# Designing a nanobody against a bacterial addiction module protein

The target is a bacterial addiction module protein: MAHLDWSHYPTNELKLVYSTLHAQLTLEPELMDSELMADLQTHLQKAAKADGVDVSTHSQWAAWLNDR

The starting nanobody, numbered sequentially along its chain: QVQLQESGGGLVQAGGSLRLSCAASGRIFYPNNMGWYRQAPGKERELVATIDFFGVTIYADSVRGRFTIARDNAKNTVYLQMNSLNPEDTAVYYCNARIAEDDDLRLKKYWGQGTQVTVSS

Structure prediction before any mutation:
């Protein structure tokens, strides 16, 4: 699987893109199978973890994503 | 190293119910999405239902209101309760999961071997 280099984009822009696509999952359920969304999630969760967030705790993960 | 094992398939009459189970085993650091796809003969595999680690559920339109997905995070197991079955639900049902095996949070996709569900009229 190819690894995308997300570092060209500001983290807040990436948070917005991810959150927007995630909100569309009920309308576009094939997004659950997207390698791009999985790779973007991994990138953002690594960034959150570097900021001290416990990404396995929903409230912490969601709060970090919404902090733009 | 991660393995998915389905169970609960079988033959059932139209209007009946079945409950599928899928247990994930092996090195599991972060289990993300778990869910079910199905494939009928001569058709492409299609999403049935999926549930994320936090309990957010997505259903295909053809099963909404009849099927319920749930997960037990302590057992790394996902369940599919299938009610009001009709012959069009006949297919091989595959468990699918995206799981990170370690703390690099890199998600990998895993598939079970499938369990046959046959709905007779």
């Amino acid at each position: 699987m190819a690894h995308l280099d997300w570092s060209h984009y500001p983290t807040n822009e990436l948070k917005l893109v991810y959150s927007t696509l995630h909100a569309q999952l009920t309308l576009e359920p094939e997004l659950m199978d997207s390698e791009l969304m999985a790779d973007l999630q991994t990138h953002l969760q690594k960034a959150a973890k570097a900021d001290g967030v416990d990404v396995s705790t929903h409230s912490q993960w969601a709060a970090w994503l919404n902090d733009r | 190293q991660v393995q998915l094992q389905e169970s609960g398939g079988g033959l059932v009459q139209a209007g009946g119910s079945l409950r599928l189970s899928c247990a994930a085993s092996g090195r599991i650091f972060y289990p993300n999405n778990m869910g079910w796809y199905r494939q009928a003969p001569g058709k492409e595999r299609e999403l049935v239902a999926t549930i994320d680690f936090f309990g957010v559920t997505i259903y295909a339109d053809s099963v909404r209101g009849r099927f319920t997905i749930a997960r037990d995070n302590a057992k790394n197991t996902v369940y599919l309760q299938m009610n009001s079955l009709n012959p069009e639900d006949t297919a091989v049902y595959y468990c699918n999961a995206r799981i990170a095996e370690d703390d690099d949070l890199r998600l990998k996709k895993y598939w079970g071997q499938g369990t046959q569900v046959t709905v007779s009229s």

All structures and binding effects described here are computed predictions, and none has been measured.

## 1. What does a tyrosine do at position 52?

D52Y is predicted to strengthen binding. In the binder's CDR2 loop, Asp52 only grazes the target's His22, whereas Tyr52 rests against the target's Leu25. An aromatic ring probably suits this hydrophobic neighbor better than a charged carboxylate. The binder's contact with target Met32 also passes from Asn33 to the framework's Leu47. This variant becomes the running best.

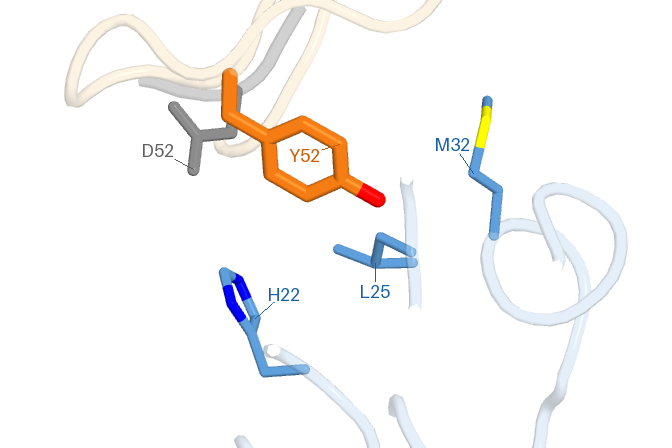
D52Y beside target His22, Leu25 and Met32, with the old side chain gray, the new one orange and target residues blue. Only one of the repeated predictions is pictured each time, with dashes for its possible hydrogen bonds; the description keeps to bonds found in a majority of the models.

## 2. How do glutamate at 52 and leucine at 58 fare together?

Y52E/I58L is expected to hurt badly, and the pair is dropped. Both original CDR2 residues lie against the target's Leu25, with Ile58 also reaching its Met32. The variant has no reliable docked position. A charge beside this patch or a reshaped side chain could be responsible, but the pair cannot tell us which.

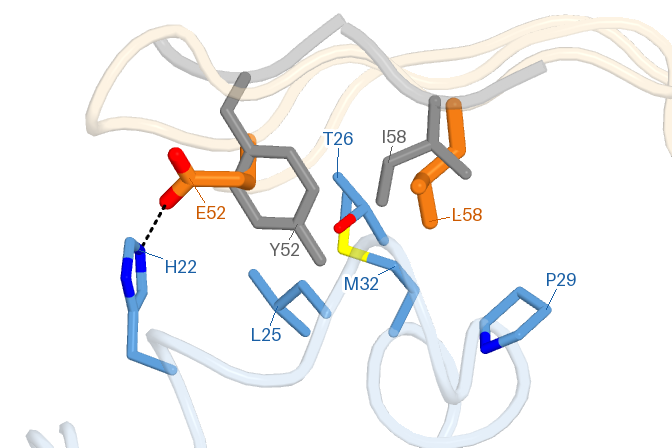
Y52E/I58L with target His22, Leu25, Thr26, Pro29 and Met32.

## 3. What happens when Asp103 becomes an amide?

D103N is predicted to be harmful, so the aspartate stays. In CDR3, Asp103 makes both a backbone hydrogen bond and a salt bridge to the target's Lys49. Asparagine retains the hydrogen bond but, being neutral, loses the salt bridge. Since the two side chains have nearly the same shape, charge is the likely difference.

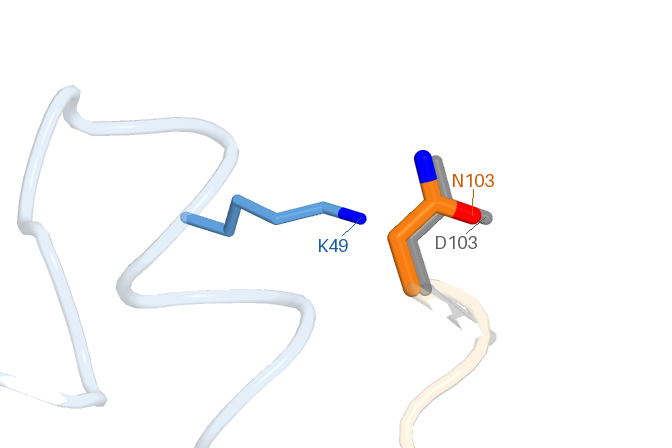
D103N next to target Lys49.

## 4. What about tyrosine at 103 with threonine at 105?

D103Y/L105T is predicted to weaken binding severely and is set aside. Besides removing the charge that pairs with the target's Lys49, it shortens CDR3's Leu105, which sits against target Gln45 and Val55. No dependable complex emerges, so the new contacts are unknown and the two effects cannot be separated.

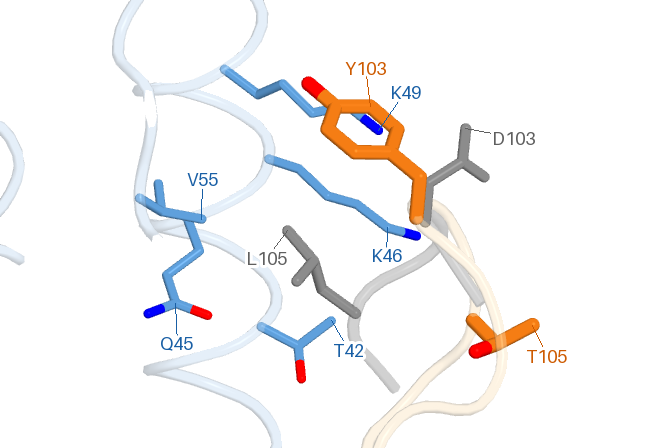
D103Y/L105T laid onto the earlier design's pose, with target Thr42, Gln45, Lys46, Lys49 and Val55.

## 5. How does leucine at 29 combine with isoleucine at 106?

F29L/R106I is predicted to be helpful and becomes the running best. In CDR1, Phe29 has no consistent contact, and Leu29 merely brushes the target's Ser56. In CDR3, Arg106 skims target His3 and Thr42, and Ile106 skims only Thr42.

These faint contacts explain little. The benefit may be indirect, since the binder's Tyr30 gains a hydrogen bond to target Gln41 and its Leu105 now meets target Lys46, although other contacts disappear. Neither mutation can be credited alone.

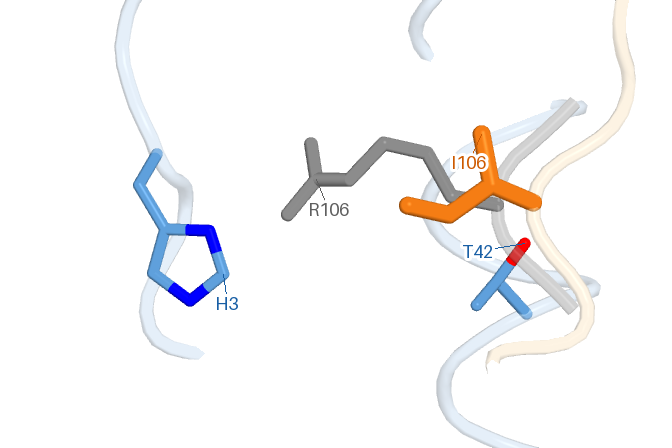
R106I near target His3 and Thr42.

## 6. What follows from histidine at 53 and glutamine at 58?

F53H/I58Q is expected to hurt considerably and is not kept. Position 53 in CDR2 trades a glancing contact with the target's His58 for one with its Ser56. Meanwhile, the binder's Ile58 covers target Leu25, Thr26 and Met32, but Gln58 reaches only Pro29. Losing that hydrophobic cover is a plausible cause, though the histidine may contribute.

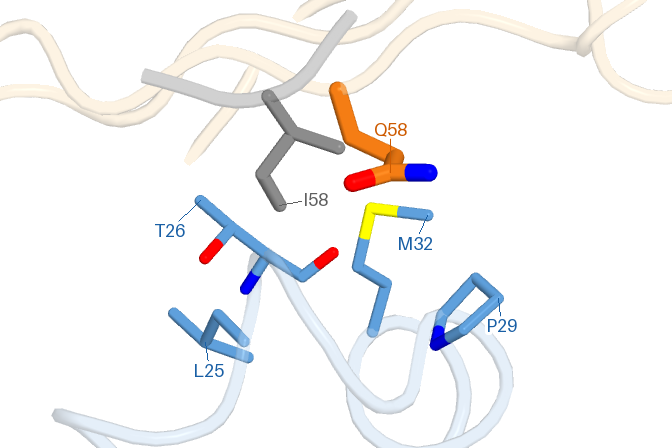
I58Q with target Leu25, Thr26, Pro29 and Met32.

## 7. How does asparagine compare with Tyr52?

Y52N is predicted to weaken binding, leaving the running best unchanged. Asn52 forms a hydrogen bond to the target's His22 and still touches its Met32, but gives up the tyrosine's contact with Leu25. The binder's Tyr30 also loses hydrogen bonds to target Gln41 and Gln45. The new polar contact apparently cannot make up for these losses.

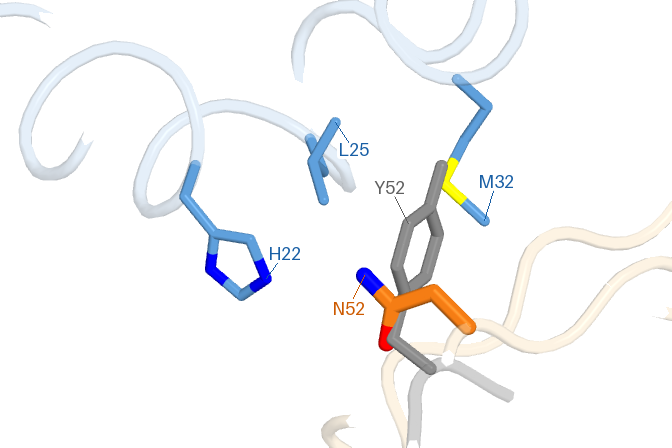
Y52N among target His22, Leu25 and Met32.

## 8. What do arginine at 52 and phenylalanine at 56 bring?

Y52R/V56F is predicted to be very harmful and is discarded. Arg52 keeps the tyrosine's contacts with target Leu25 and Met32 and adds hydrogen bonds to target Tyr18 and His22. Nearby in CDR2, Phe56 touches both His22 and Leu25, where valine touches only His22.

However, the nanobody shifts, separating its Leu47 from target Met32 and its Ile58 from target Thr26. The two large side chains may gain local contacts at the expense of overall fit.

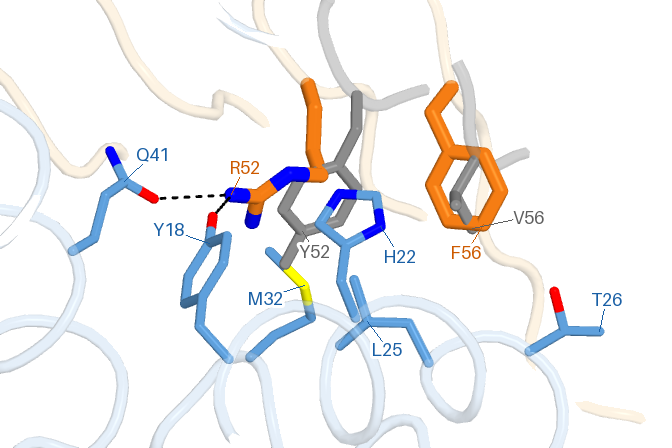
Y52R/V56F with target Tyr18, His22, Leu25, Thr26, Met32 and Gln41.

## 9. What does an aromatic ring do at position 105?

L105F is predicted to strengthen binding, making this variant the running best. Phe105 preserves the leucine's backbone hydrogen bond to target Thr42 and its packing against Gln45, Lys46 and Val55, while extending that packing to Thr42 and Lys49. Lysine and glutamine have nonpolar stretches beneath their polar tips, which a broad ring can plausibly cover.

In CDR1, Tyr30 exchanges its hydrogen bonds to target Gln41 and Gln45 for one to target Trp61. Both Tyr30 and the binder's Phe53 now lean on that tryptophan.

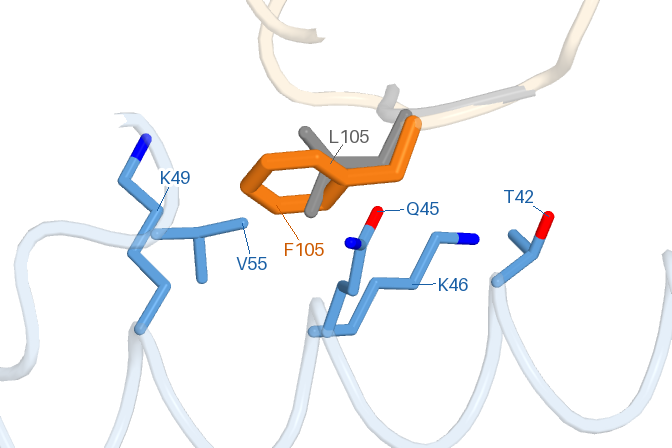
L105F among target Thr42, Gln45, Lys46, Lys49 and Val55.

## 10. How does leucine compare with Val56?

V56L is expected to hurt substantially, so valine remains. Leu56 keeps the contact with the target's Leu25 and adds its Thr26. Elsewhere, the binder's Tyr52 leaves target His22, Phe53 leaves target Trp61, and Tyr30 loses its hydrogen bond to Trp61. As with the variant carrying Phe56, extra bulk here may disturb the surrounding fit.

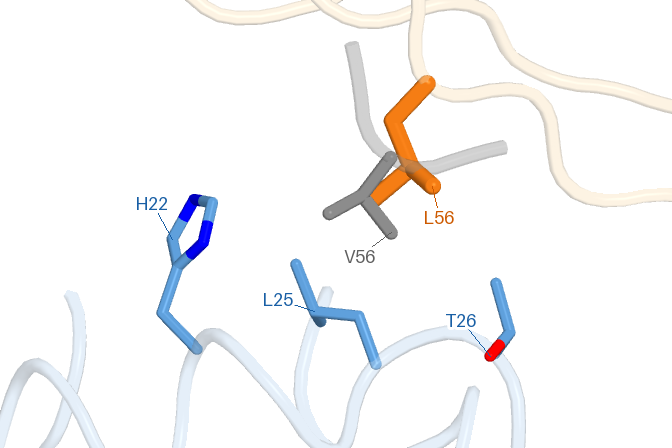
V56L beside target His22, Leu25 and Thr26.

## 11. What happens when Tyr30 loses its hydroxyl?

Y30F is predicted to weaken binding sharply and is not adopted. Tyr30 nestles against the target's Gln45, Val55 and Trp61 and hydrogen-bonds to Trp61. Phe30 contacts only target Ser56, and the binder's Phe54 slips away from target Ala62 and Leu65. The hydroxyl seems to hold the ring in place, so removing it costs packing too.

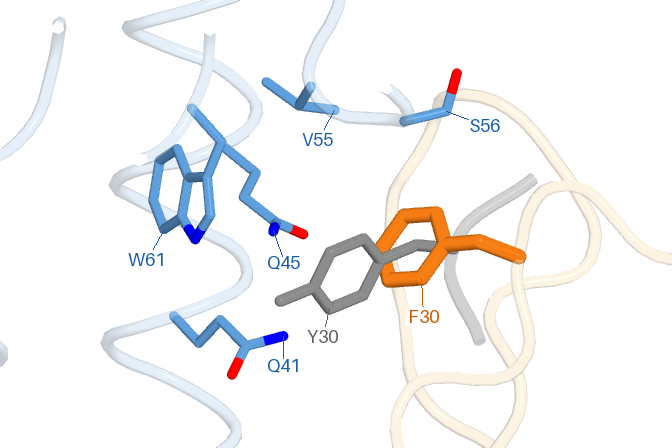
Y30F with target Gln41, Gln45, Val55, Ser56 and Trp61.

## 12. How does tyrosine fare at position 29?

L29Y is predicted to be strongly harmful, and leucine stays. Leu29 only brushes the target's Ser56, and Tyr29 finds no lasting partner. The neighboring Tyr30, however, loses its packing on target Gln45 and Trp61, along with the Trp61 hydrogen bond. Position 29 may therefore act by shaping CDR1.

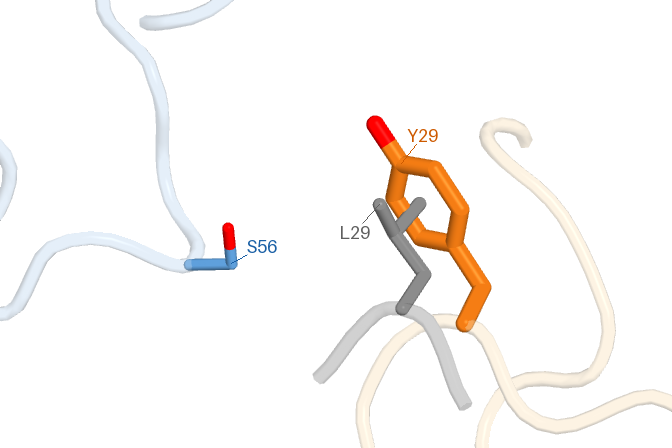
L29Y near target Ser56.

## 13. What does leucine at 58 do on its own?

I58L is expected to hurt greatly, so the running best stands. The binder's Ile58 fits against target Leu25, Pro29 and Met32, but with leucine the complex cannot be modelled convincingly. The two residues are hydrophobic isomers that branch at different carbons, which suggests that shape matters here.

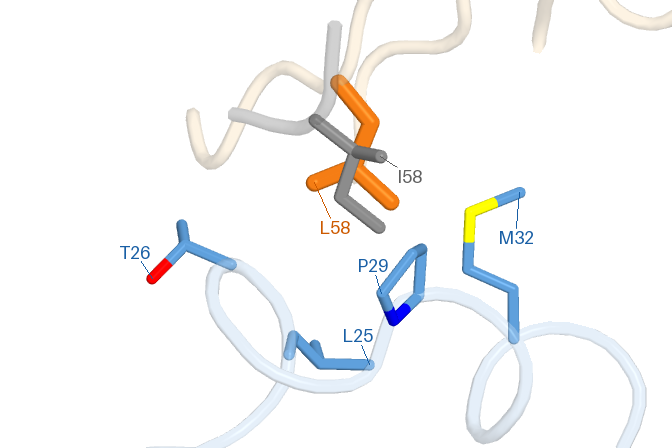
I58L with target Leu25, Thr26, Pro29 and Met32.

## 14. What if position 52 returns to aspartate?

Y52D is predicted to weaken binding drastically, and tyrosine is retained. In the running best, Tyr52 lies against the target's His22 and Leu25, while the reverted variant has no trustworthy placement. This agrees with the original D52Y result: a short, charged side chain is probably a poor substitute for the ring.

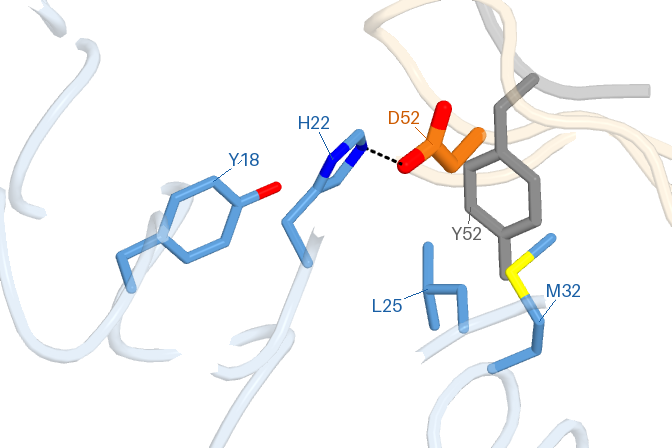
Y52D with target Tyr18, His22, Leu25 and Met32.

## 15. How does asparagine compare with Phe54?

F54N is predicted to be highly harmful and is left behind. Phe54, in CDR2, is surrounded by the target's His22, His58, Trp61, Ala62 and Leu65. With asparagine, no convincing binding arrangement appears. A small polar amide presumably cannot fill this aromatic and hydrophobic site.

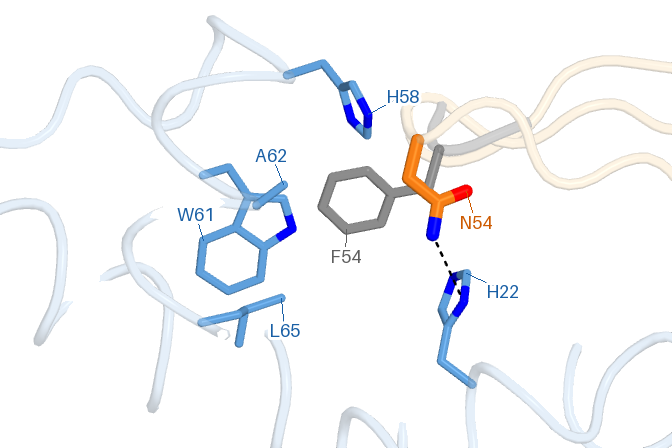
F54N among target His22, His58, Trp61, Ala62 and Leu65.

## 16. How does Asn103 behave alongside Phe105?

D103N is expected to hurt in this setting too, so Asp103 stays. Asparagine still rests against the target's Lys49 but loses the salt bridge. The binder's Tyr30 also parts from target Trp61, moving to Gln45 and Ser56. The lost charge pair is common to both D103N variants, making it the likeliest explanation.

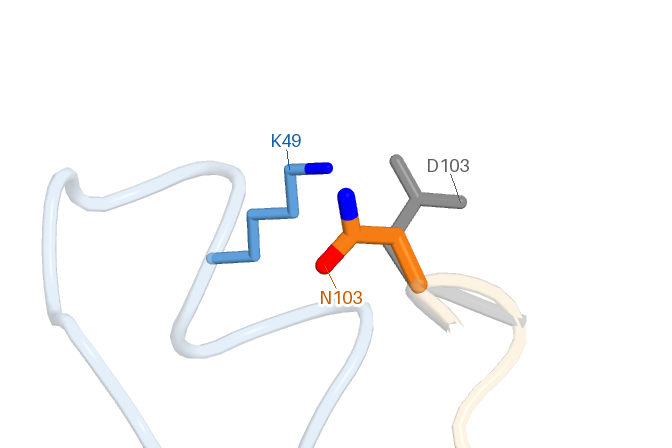
D103N beside target Lys49.

## 17. What does leucine do at position 30?

Y30L is predicted to weaken binding greatly and is not carried forward. Leu30 only skims target Gln45, Val55 and Ser56, and the tyrosine's hold on Trp61 is gone. The binder's Thr57 also loses a backbone hydrogen bond to target Thr26. Together with Y30F, this suggests that hydrophobicity alone cannot replace a hydroxyl-bearing ring here.

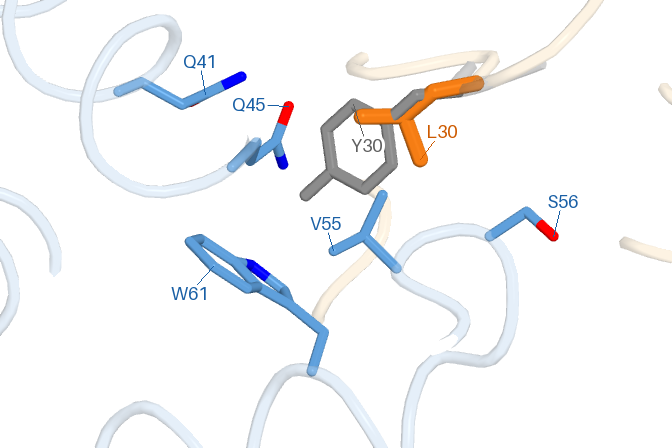
Y30L with target Gln41, Gln45, Val55, Ser56 and Trp61.

## What does this target want from a binder?

The best design overall carries F29L/D52Y/L105F/R106I: QVQLQESGGGLVQAGGSLRLSCAASGRILYPNNMGWYRQAPGKERELVATIYFFGVTIYADSVRGRFTIARDNAKNTVYLQMNSLNPEDTAVYYCNARIAEDDDFILKKYWGQGTQVTVSS

It is predicted to bind far better than the starting nanobody, with moderate confidence in the modelled interface.

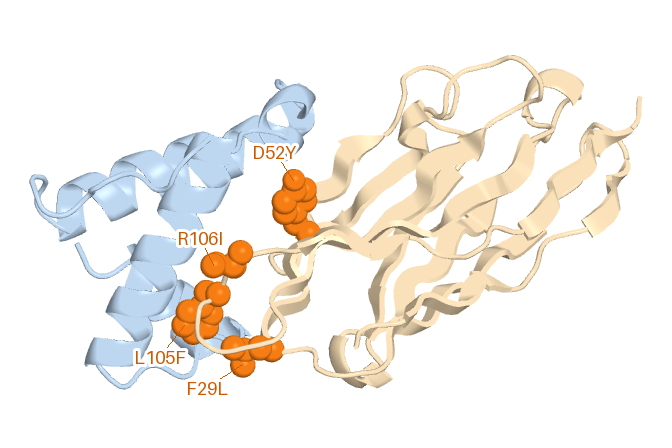
The whole final complex, with the target pale blue, the binder pale orange and side chains that differ from the start as orange spheres.

The predictions favor aromatic and closely fitting hydrophobic side chains in CDR2. Phe54 occupies the site around the target's Trp61 and Leu65, and Tyr52 covers the target's His22 and Leu25. Beside them, the binder does best with compact Val56 on target Leu25 and with Ile58 against target Leu25, Pro29 and Met32.

In CDR1, they favor tyrosine at 30, whose ring and hydroxyl engage the target's Trp61, with leucine next door at 29. In CDR3, they favor a negative charge at 103 for the target's Lys49 and phenylalanine at 105 across the target's Thr42, Gln45, Lys46, Lys49 and Val55. Ile106 arrives only together with Leu29, so its own value is unknown.

The same predictions argue against small polar or acidic residues at binder positions 52 and 54, extra bulk at 56, tyrosine at 29 and a neutral residue at 103. Even conservative swaps such as Y30F and I58L are expected to hurt badly, and an added contact is a poor bargain when the rest of the interface loosens.